# Designing a minibinder against HspR

The target was the bacterial heat shock protein HspR.

Target sequence: MCDYDEPLYLISVVAKILGVHPQTLRQYEKEGLIEPSRTDGKMRLYSQRDMDKIKTILRLTRDMGVNLAGVDIILRLKEKLDELDNLNKELQDALHKHSKNTKTPTKNLNTPTNFYELILFKK

Starting minibinder: SPEIKEIRKILRKQLKAAVKLFEGLSDPHRKLADFLTDMIEDTFKKAEATPNEYIQIKYLELIALIIALLFALAAYFKKEEKKKKKKNN

This is the structural model for those sequences.
Amino acid sequence: MCDYDEPLYLISVVAKILGVHPQTLRQYEKEGLIEPSRTDGKMRLYSQRDMDKIKTILRLTRDMGVNLAGVDIILRLKEKLDELDNLNKELQDALHKHSKNTKTPTKNLNTPTNFYELILFKK
Amino acid sequence: SPEIKEIRKILRKQLKAAVKLFEGLSDPHRKLADFLTDMIEDTFKKAEATPNEYIQIKYLELIALIIALLFALAAYFKKEEKKKKKKNN
């Protein structure tokens, strides 16, 4: 099974597939735009998520004229969206499990769900 | 919630205004506006699909930030295209 986050690809393979020089990938890492996994031997391994992120960087720079500082801002916003998507999914899953047995205790009908409880469920 | 509906209405109006600023810009810059608009529209759909109002508000906050980025990029790219025209003269 090929997990989206499983680190699978060496830098040379990524460079070949995406049509980018390996030094460009190293520069993206240096700029904090990507963070590939390392083996015990310290070799970089890229996941499919890393590959899609690099594709996005290439689209923003080559097709849309965005410099790396602008790419960083856009990628950080995308990461916040992804984090919120995961929280939303985990909340929906937790509420589904609780709907069998529990009435949601509410002290205030408009009070949001406790964010720290949701984070703890993630771990 | 009528407050969340009003916030969505304001954000959609601001999105239209921001995107309009890109109409006179070159193709790469308009493509970026399209890319960010797609991200915003996808996020609107996610906010509408979630029953939790706290999560809805968090999505709307992120939409607001992306719209602010669109306004900033429009201003930046208008300066860049003026520099290009000056150099070509």

Every structure and binding effect described here was predicted by computation, and none was measured.

## Helices 2 and 3 and the target's nonpolar face

The first mutant combined L32F, K58E and L69M. Binder L32, in helix 2, had packed against target M64 and V66, while K58 and L69, in helix 3, had met target L84 and I73, respectively. Predicted binding fell far behind that of the template (the best design so far, here the starting one). F32 reached additionally to target L60 and I74, E58 to L109 and M69 to L77, but the binder shifted. The bulky ring may have been hard to accommodate, though any of the mutations could have been responsible.

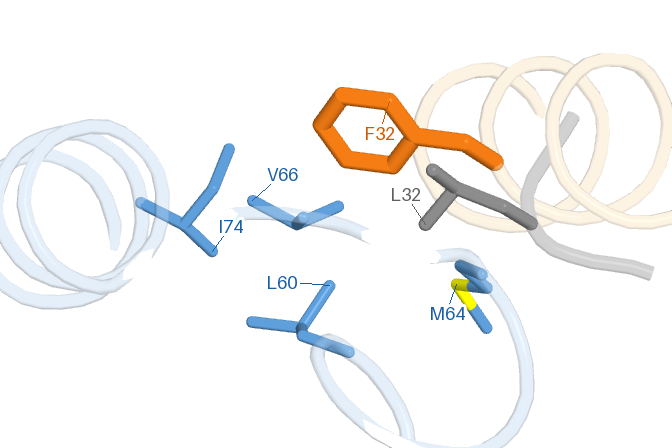
L32F with target L60, M64, V66 and I74; close-ups show the old side chain in gray, the new one in orange and target residues in blue. Throughout, dashed lines are the polar contacts of just the one model drawn; only those that persist from model to model count as bonds in the text.

Next came L32E with I55L. Binder L32 had lain against target M64 and V66, and I55, in helix 3, against target L84, L87 and N88. There was reason to expect much weaker binding. No reliable pose emerged, so new contacts could not be read. Burying a carboxylate among nonpolar groups is costly, which made E32 a plausible cause, but I55L was not tested separately.

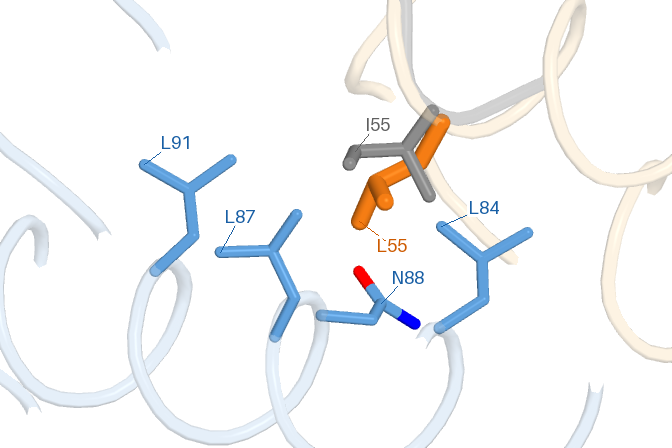
I55L, with the mutant laid onto the earlier design's pose, beside target L84, L87, N88 and L91.

L36F and F77V were made together. Binder L36, in helix 2, had touched target I74, and F77, in helix 3, had no consistent partner. Modelled affinity stood far below the template's. F36 still met I74 and V77 found no partner, but the binder moved and its L69 lost target I73. Either size change might have disturbed how the helices sat.

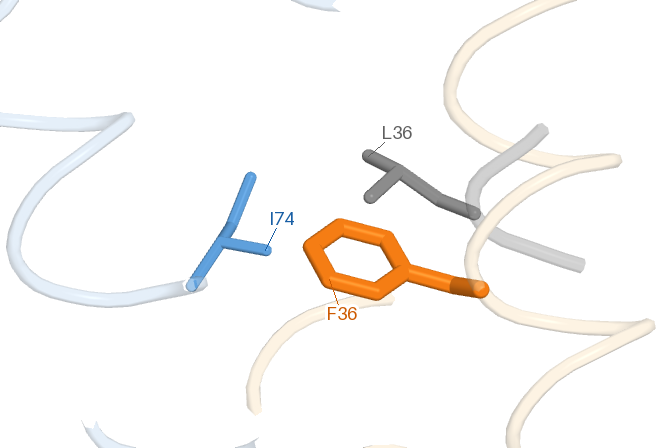
L36F beside target I74.

Y54E replaced a helix 3 tyrosine that had no lasting contact with the target. Predicted binding trailed the template's. E54 made no lasting contact either, yet the pose changed and binder L65 left target L77. Direct contacts at position 54 did not explain this; the tyrosine may have supported the binder's own structure.

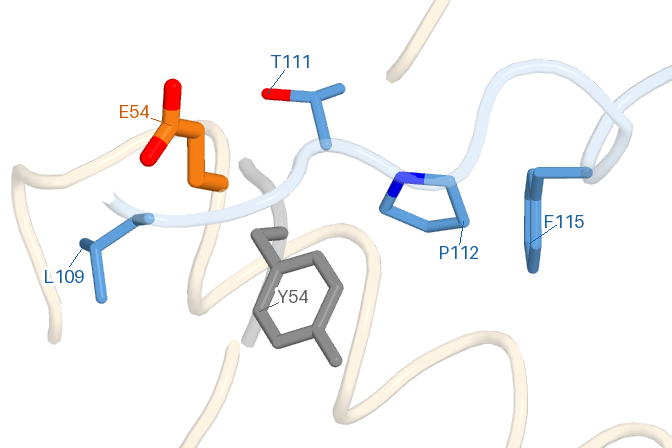
Y54E with target L109, T111, P112 and F115.

## Helix 2 around target M64

F35L altered a helix 2 ring that had rested on target R59, L60 and M64. Binding was expected to be neither stronger nor weaker, and the template was kept. In a shifted pose, L35 retained M64 and met target I119, while binder Y59 gained target L81. The new packing may have offset what the ring had supplied.

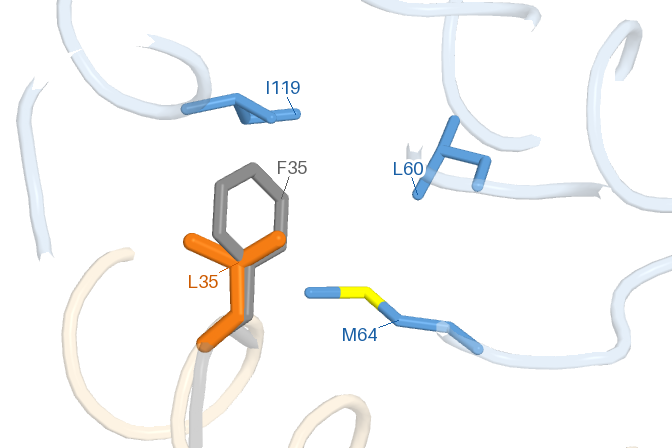
F35L, with the old binder laid onto the new pose, beside target L60, M64 and I119.

K31E was paired with F77L. Binder K31, in helix 2, had only grazed target D63 and M64, and F77 had no regular partner. Computed affinity dropped far below the template's. E31 packed on M64, L77 remained without a partner, and the binder moved. An acid near target D63 may have been repelled, although losing the F77 ring could also have mattered.

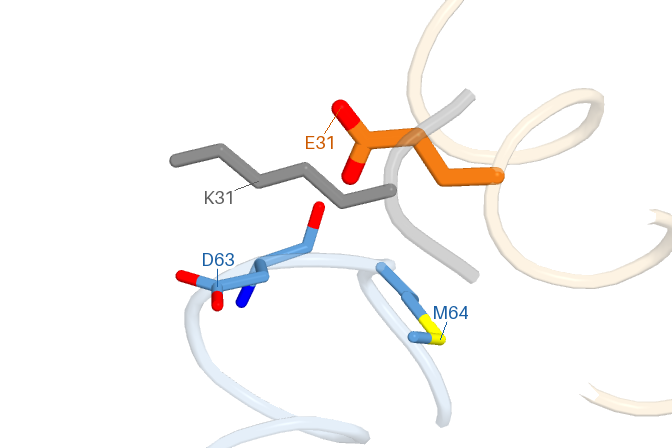
K31E beside target D63 and M64.

F35Y added a hydroxyl to the ring lying on target R59, L60 and M64. Predicted binding surpassed the template's, and this mutant became the template. Y35 kept the same partners, and binder M39 gained target K78. Tyrosine probably suited a site bordered by both nonpolar and charged side chains, preserving the ring's packing while adding a polar tip. No new hydrogen bond appeared to confirm that explanation.

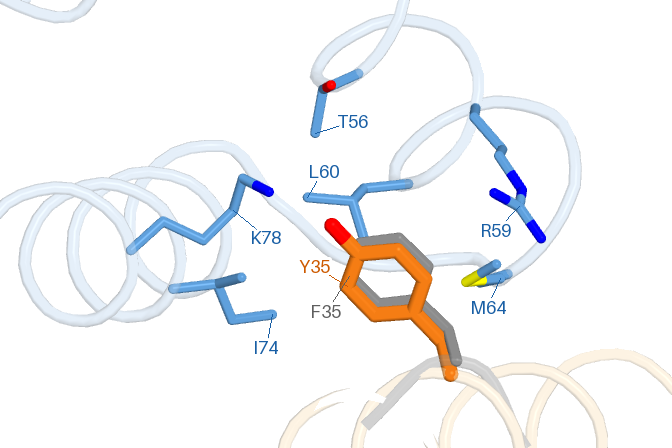
F35Y with target T56, R59, L60, M64, I74 and K78.

## The loop and the flanking helices

The next mutant carried N52L, L69F and K84E. Binder N52, in the loop between helices 2 and 3, had brushed target L91, I119 and L120. L69 had packed on target I73, and K84, in helix 3, had no stable contact. There was reason to expect stronger binding, so all three mutations entered the template. L52 packed on target L91 and L95, F69 covered I73 and I74, and binder I66 gained target L77; E84 stayed out of contact. Better coverage of nonpolar surface was the likely benefit, but no single mutation could be credited.

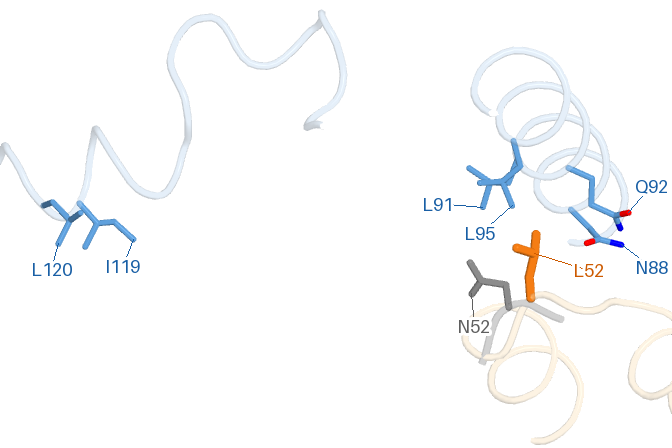
N52L with target N88, L91, Q92, L95, I119 and L120.

P2E and I66T followed. Binder P2, in helix 1, had no steady partner, while I66, in helix 3, had touched target L77. Predicted affinity stood about level with the template's, and neither mutation was kept. E2 made no contact and T66 still met L77, perhaps because threonine retains a branched shape and a methyl group. Binder M39 lost target K78 and L81, and binder L65 lost target L77, at little apparent cost.

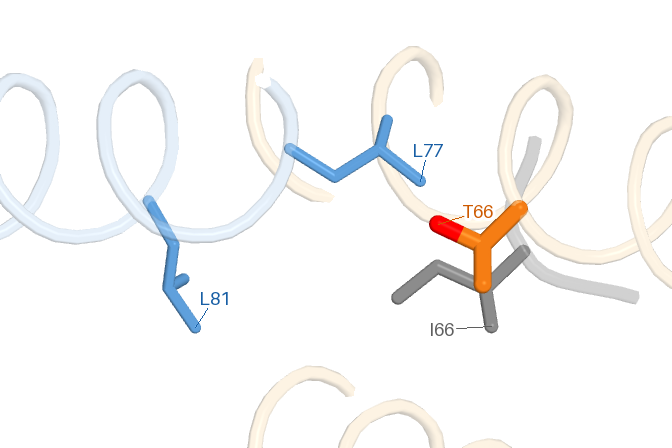
I66T beside target L77 and L81.

L32A was combined with K58R. Binder L32 had contacted target M64 and V66, and K58 had lain along target L84. Modelled binding exceeded the template's, and both mutations were carried forward. A32 kept only M64, and R58 stayed on L84. Elsewhere, binder L36 packed on target I74, F69 reached target G70, and Y76 formed a hydrogen bond to target N67. The smaller residue at 32 may have let the helices settle more snugly, though arginine's share could not be separated.

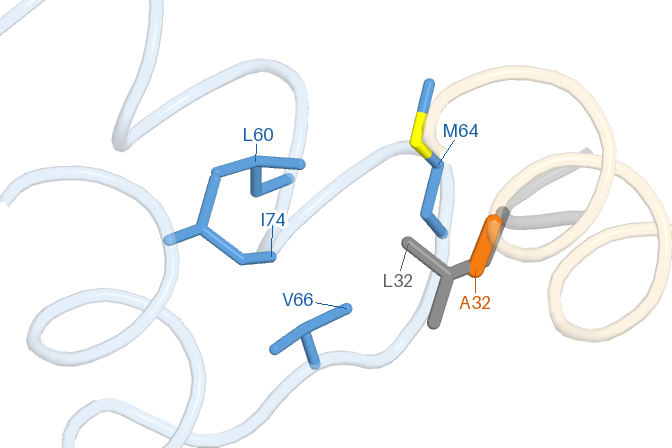
L32A with target L60, M64, V66 and I74.

P51F, I66T and F77L were then made together. Binder P51, in the loop, had skimmed target Q92, I66 had packed on target L77, and F77 by now rested on target G65. Much weaker binding was expected. F51 reached target L95, T66 kept its partner, and binder H29 gained G65, but the new leucine at 77 hardly reached that glycine. Binder M39 and L65 lost target L81 and L77, respectively. Since I66T had been tolerated earlier, suspicion fell on the loop substitution or the missing ring, whose flat face suited the exposed backbone of a glycine.

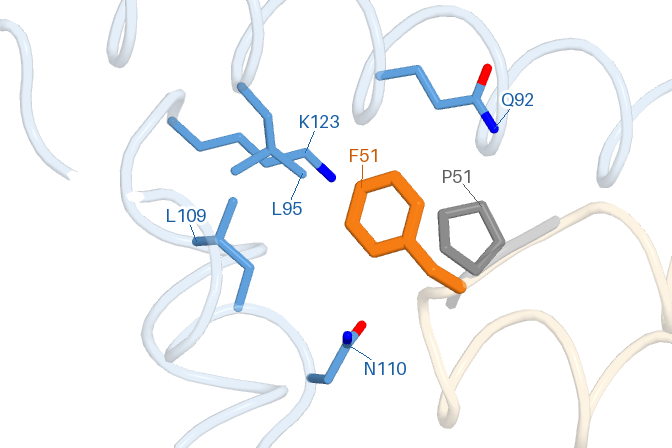
P51F with target Q92, L95, L109, N110 and K123.

Another mutant joined A49F, E53K and R58G. Binder A49, at the end of helix 2, had no persistent contact; in helix 3, E53 had grazed target K123 and R58 had packed on target L84. Computed affinity stood below the template's. F49 and K53 had no steady partners, G58 scarcely reached L84, and binder T50 lost its hydrogen bond to target N88. Glycine removes packing surface and tends to destabilize helices, making R58G a likely, though unproven, cause.

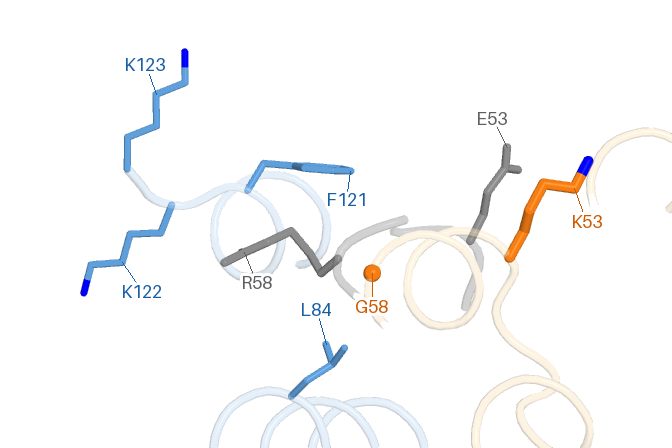
E53K and R58G with target L84, F121, K122 and K123.

P51K changed only the loop proline that had lightly touched target Q92. Predicted binding resembled the template's, so proline stayed. K51 merely brushed target Q92 and L120. The position seemed peripheral, and the proline's rigidity was apparently dispensable.

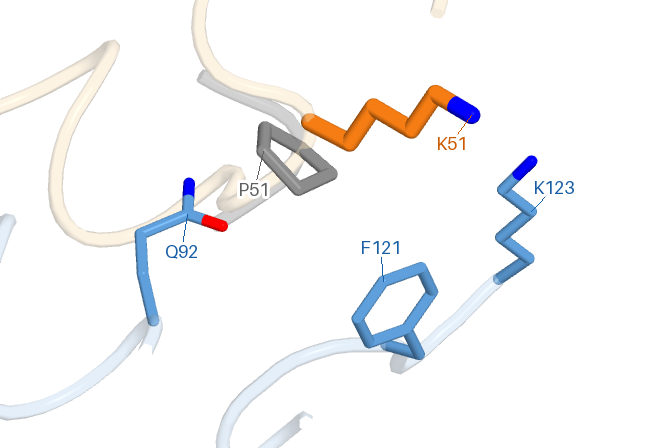
P51K beside target Q92, F121 and K123.

E53F replaced the binder glutamate that had faint contact with target K123. There was no reason to expect stronger or weaker binding, and the template was unchanged. F53 found no lasting partner, suggesting that the acid had contributed little and the ring had nothing to pack against.

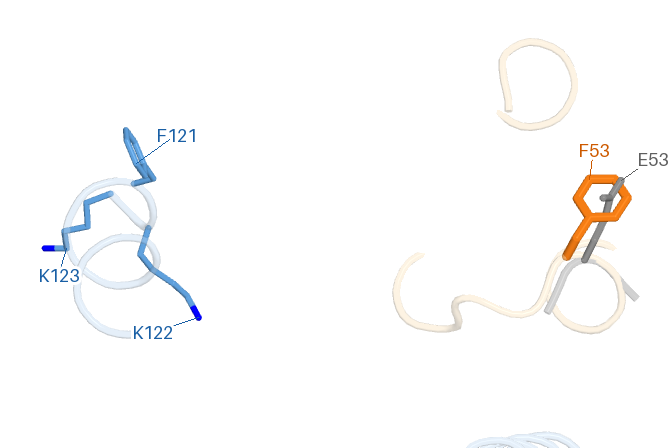
E53F beside target F121, K122 and K123.

Y35Q was made with L52Y. Binder Y35 had covered target R59, L60 and M64, and L52 had packed on target L91. Modelled affinity fell below the template's. Q35 hydrogen-bonded to R59 and kept M64 but lost L60, Y52 met L91 and Q92, and binder M39 lost target K78. The hydrogen bond may have been poor compensation for nonpolar packing, although L52Y could have contributed too.

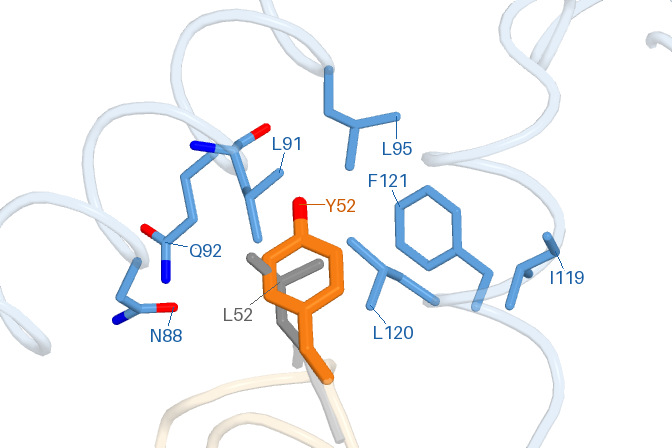
L52Y with target N88, L91, Q92, L95, I119, L120 and F121.

## Along the helical contact surface

Y76T removed the helix 3 tyrosine that had hydrogen-bonded to target N67. Predicted binding was similar to the template's, and the mutation was set aside. T76 made no regular contact, and binder Y35 lost target R59. The hydrogen bond seemed to be worth little, as is common when water can take a partner's place.

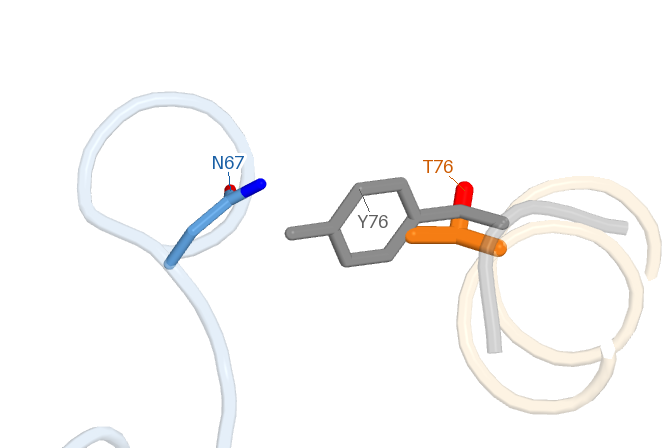
Y76T beside target N67.

L65Y enlarged a helix 3 residue that had packed on target L77. Binding was expected to be essentially unchanged, and leucine was retained. Y65 made only glancing contact with L77 as the pose shifted. The interface apparently had room to adjust, but gained nothing from the ring.

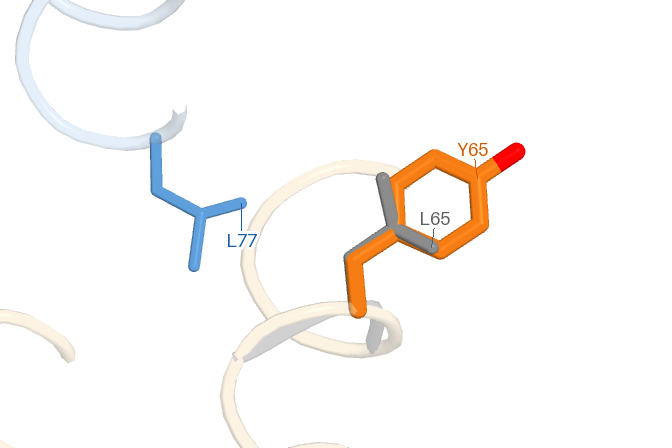
L65Y, with the old binder laid onto the new pose, beside target L77.

T43I changed a helix 2 threonine that had touched target L81. Computed affinity stood level with the template's, which was kept. I43 also met L81, while binder M39 traded that leucine for target L77. The extra nonpolar bulk seemed to redistribute the packing without improving it.

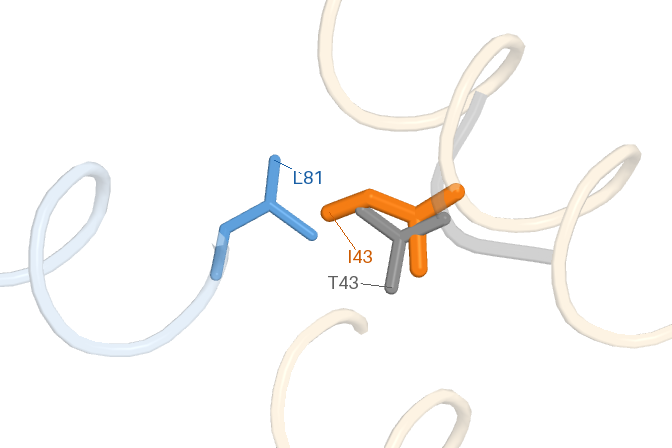
T43I beside target L81.

A32G removed the binder methyl group that had rested on target M64. Predicted binding lagged far behind the template's. G32 hardly touched M64, the binder shifted, and its Y76 lost the hydrogen bond to target N67. This lone mutation suggested that position 32 needed some side chain, for packing, helix stability or both.

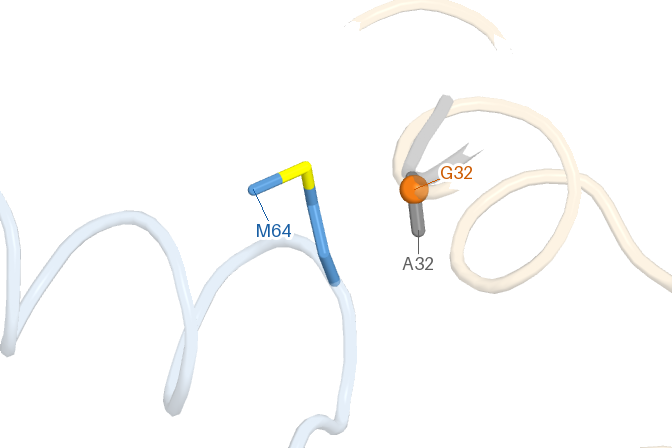
A32G, with the old binder laid onto the new pose, beside target M64.

## What HspR wanted from a binder

The best design carried L32A, F35Y, N52L, K58R, L69F and K84E. It was predicted to bind far better than the starting design, with a confidently modelled interface.

Final sequence: SPEIKEIRKILRKQLKAAVKLFEGLSDPHRKAADYLTDMIEDTFKKAEATPLEYIQIRYLELIALIIAFLFALAAYFKKEEKKEKKKNN

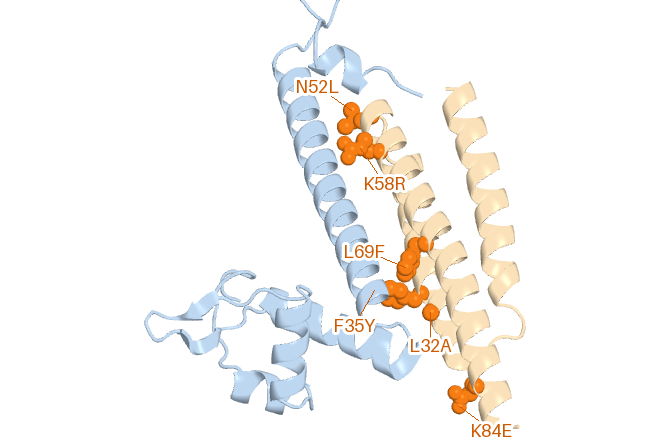
The whole final complex, with the target in pale blue, the binder in pale orange and side chains that differ from the start as orange spheres.

The predictions favored well-fitted nonpolar packing along binder helices 2 and 3. Around target M64, they favored small A32 beside P28, with a tyrosine at 35 spanning target R59, L60 and M64. Binder L36 and F69 covered target I74, with F69 also on G70 and I73. Binder M39, T43, I55, R58, Y59, L62, L65 and I66 lined the target helix running from L77 to L91, where loop residue L52 joined them. Polar anchors accompanied this packing: a salt bridge from binder K46 and a hydrogen bond from Y59 to target D85, and a hydrogen bond from binder T50 to target N88.

The clearest things to avoid were glycine at binder position 32 and glutamate in place of Y54. Mutants with a bulky or acidic residue at 32, glutamine at 35, glycine at 58 or a replacement for F77 also had weaker predicted binding, although each carried other mutations. Single substitutions at binder positions 43, 51, 53, 65 and 76 made little predicted difference, and extra contacts were no guarantee of a gain.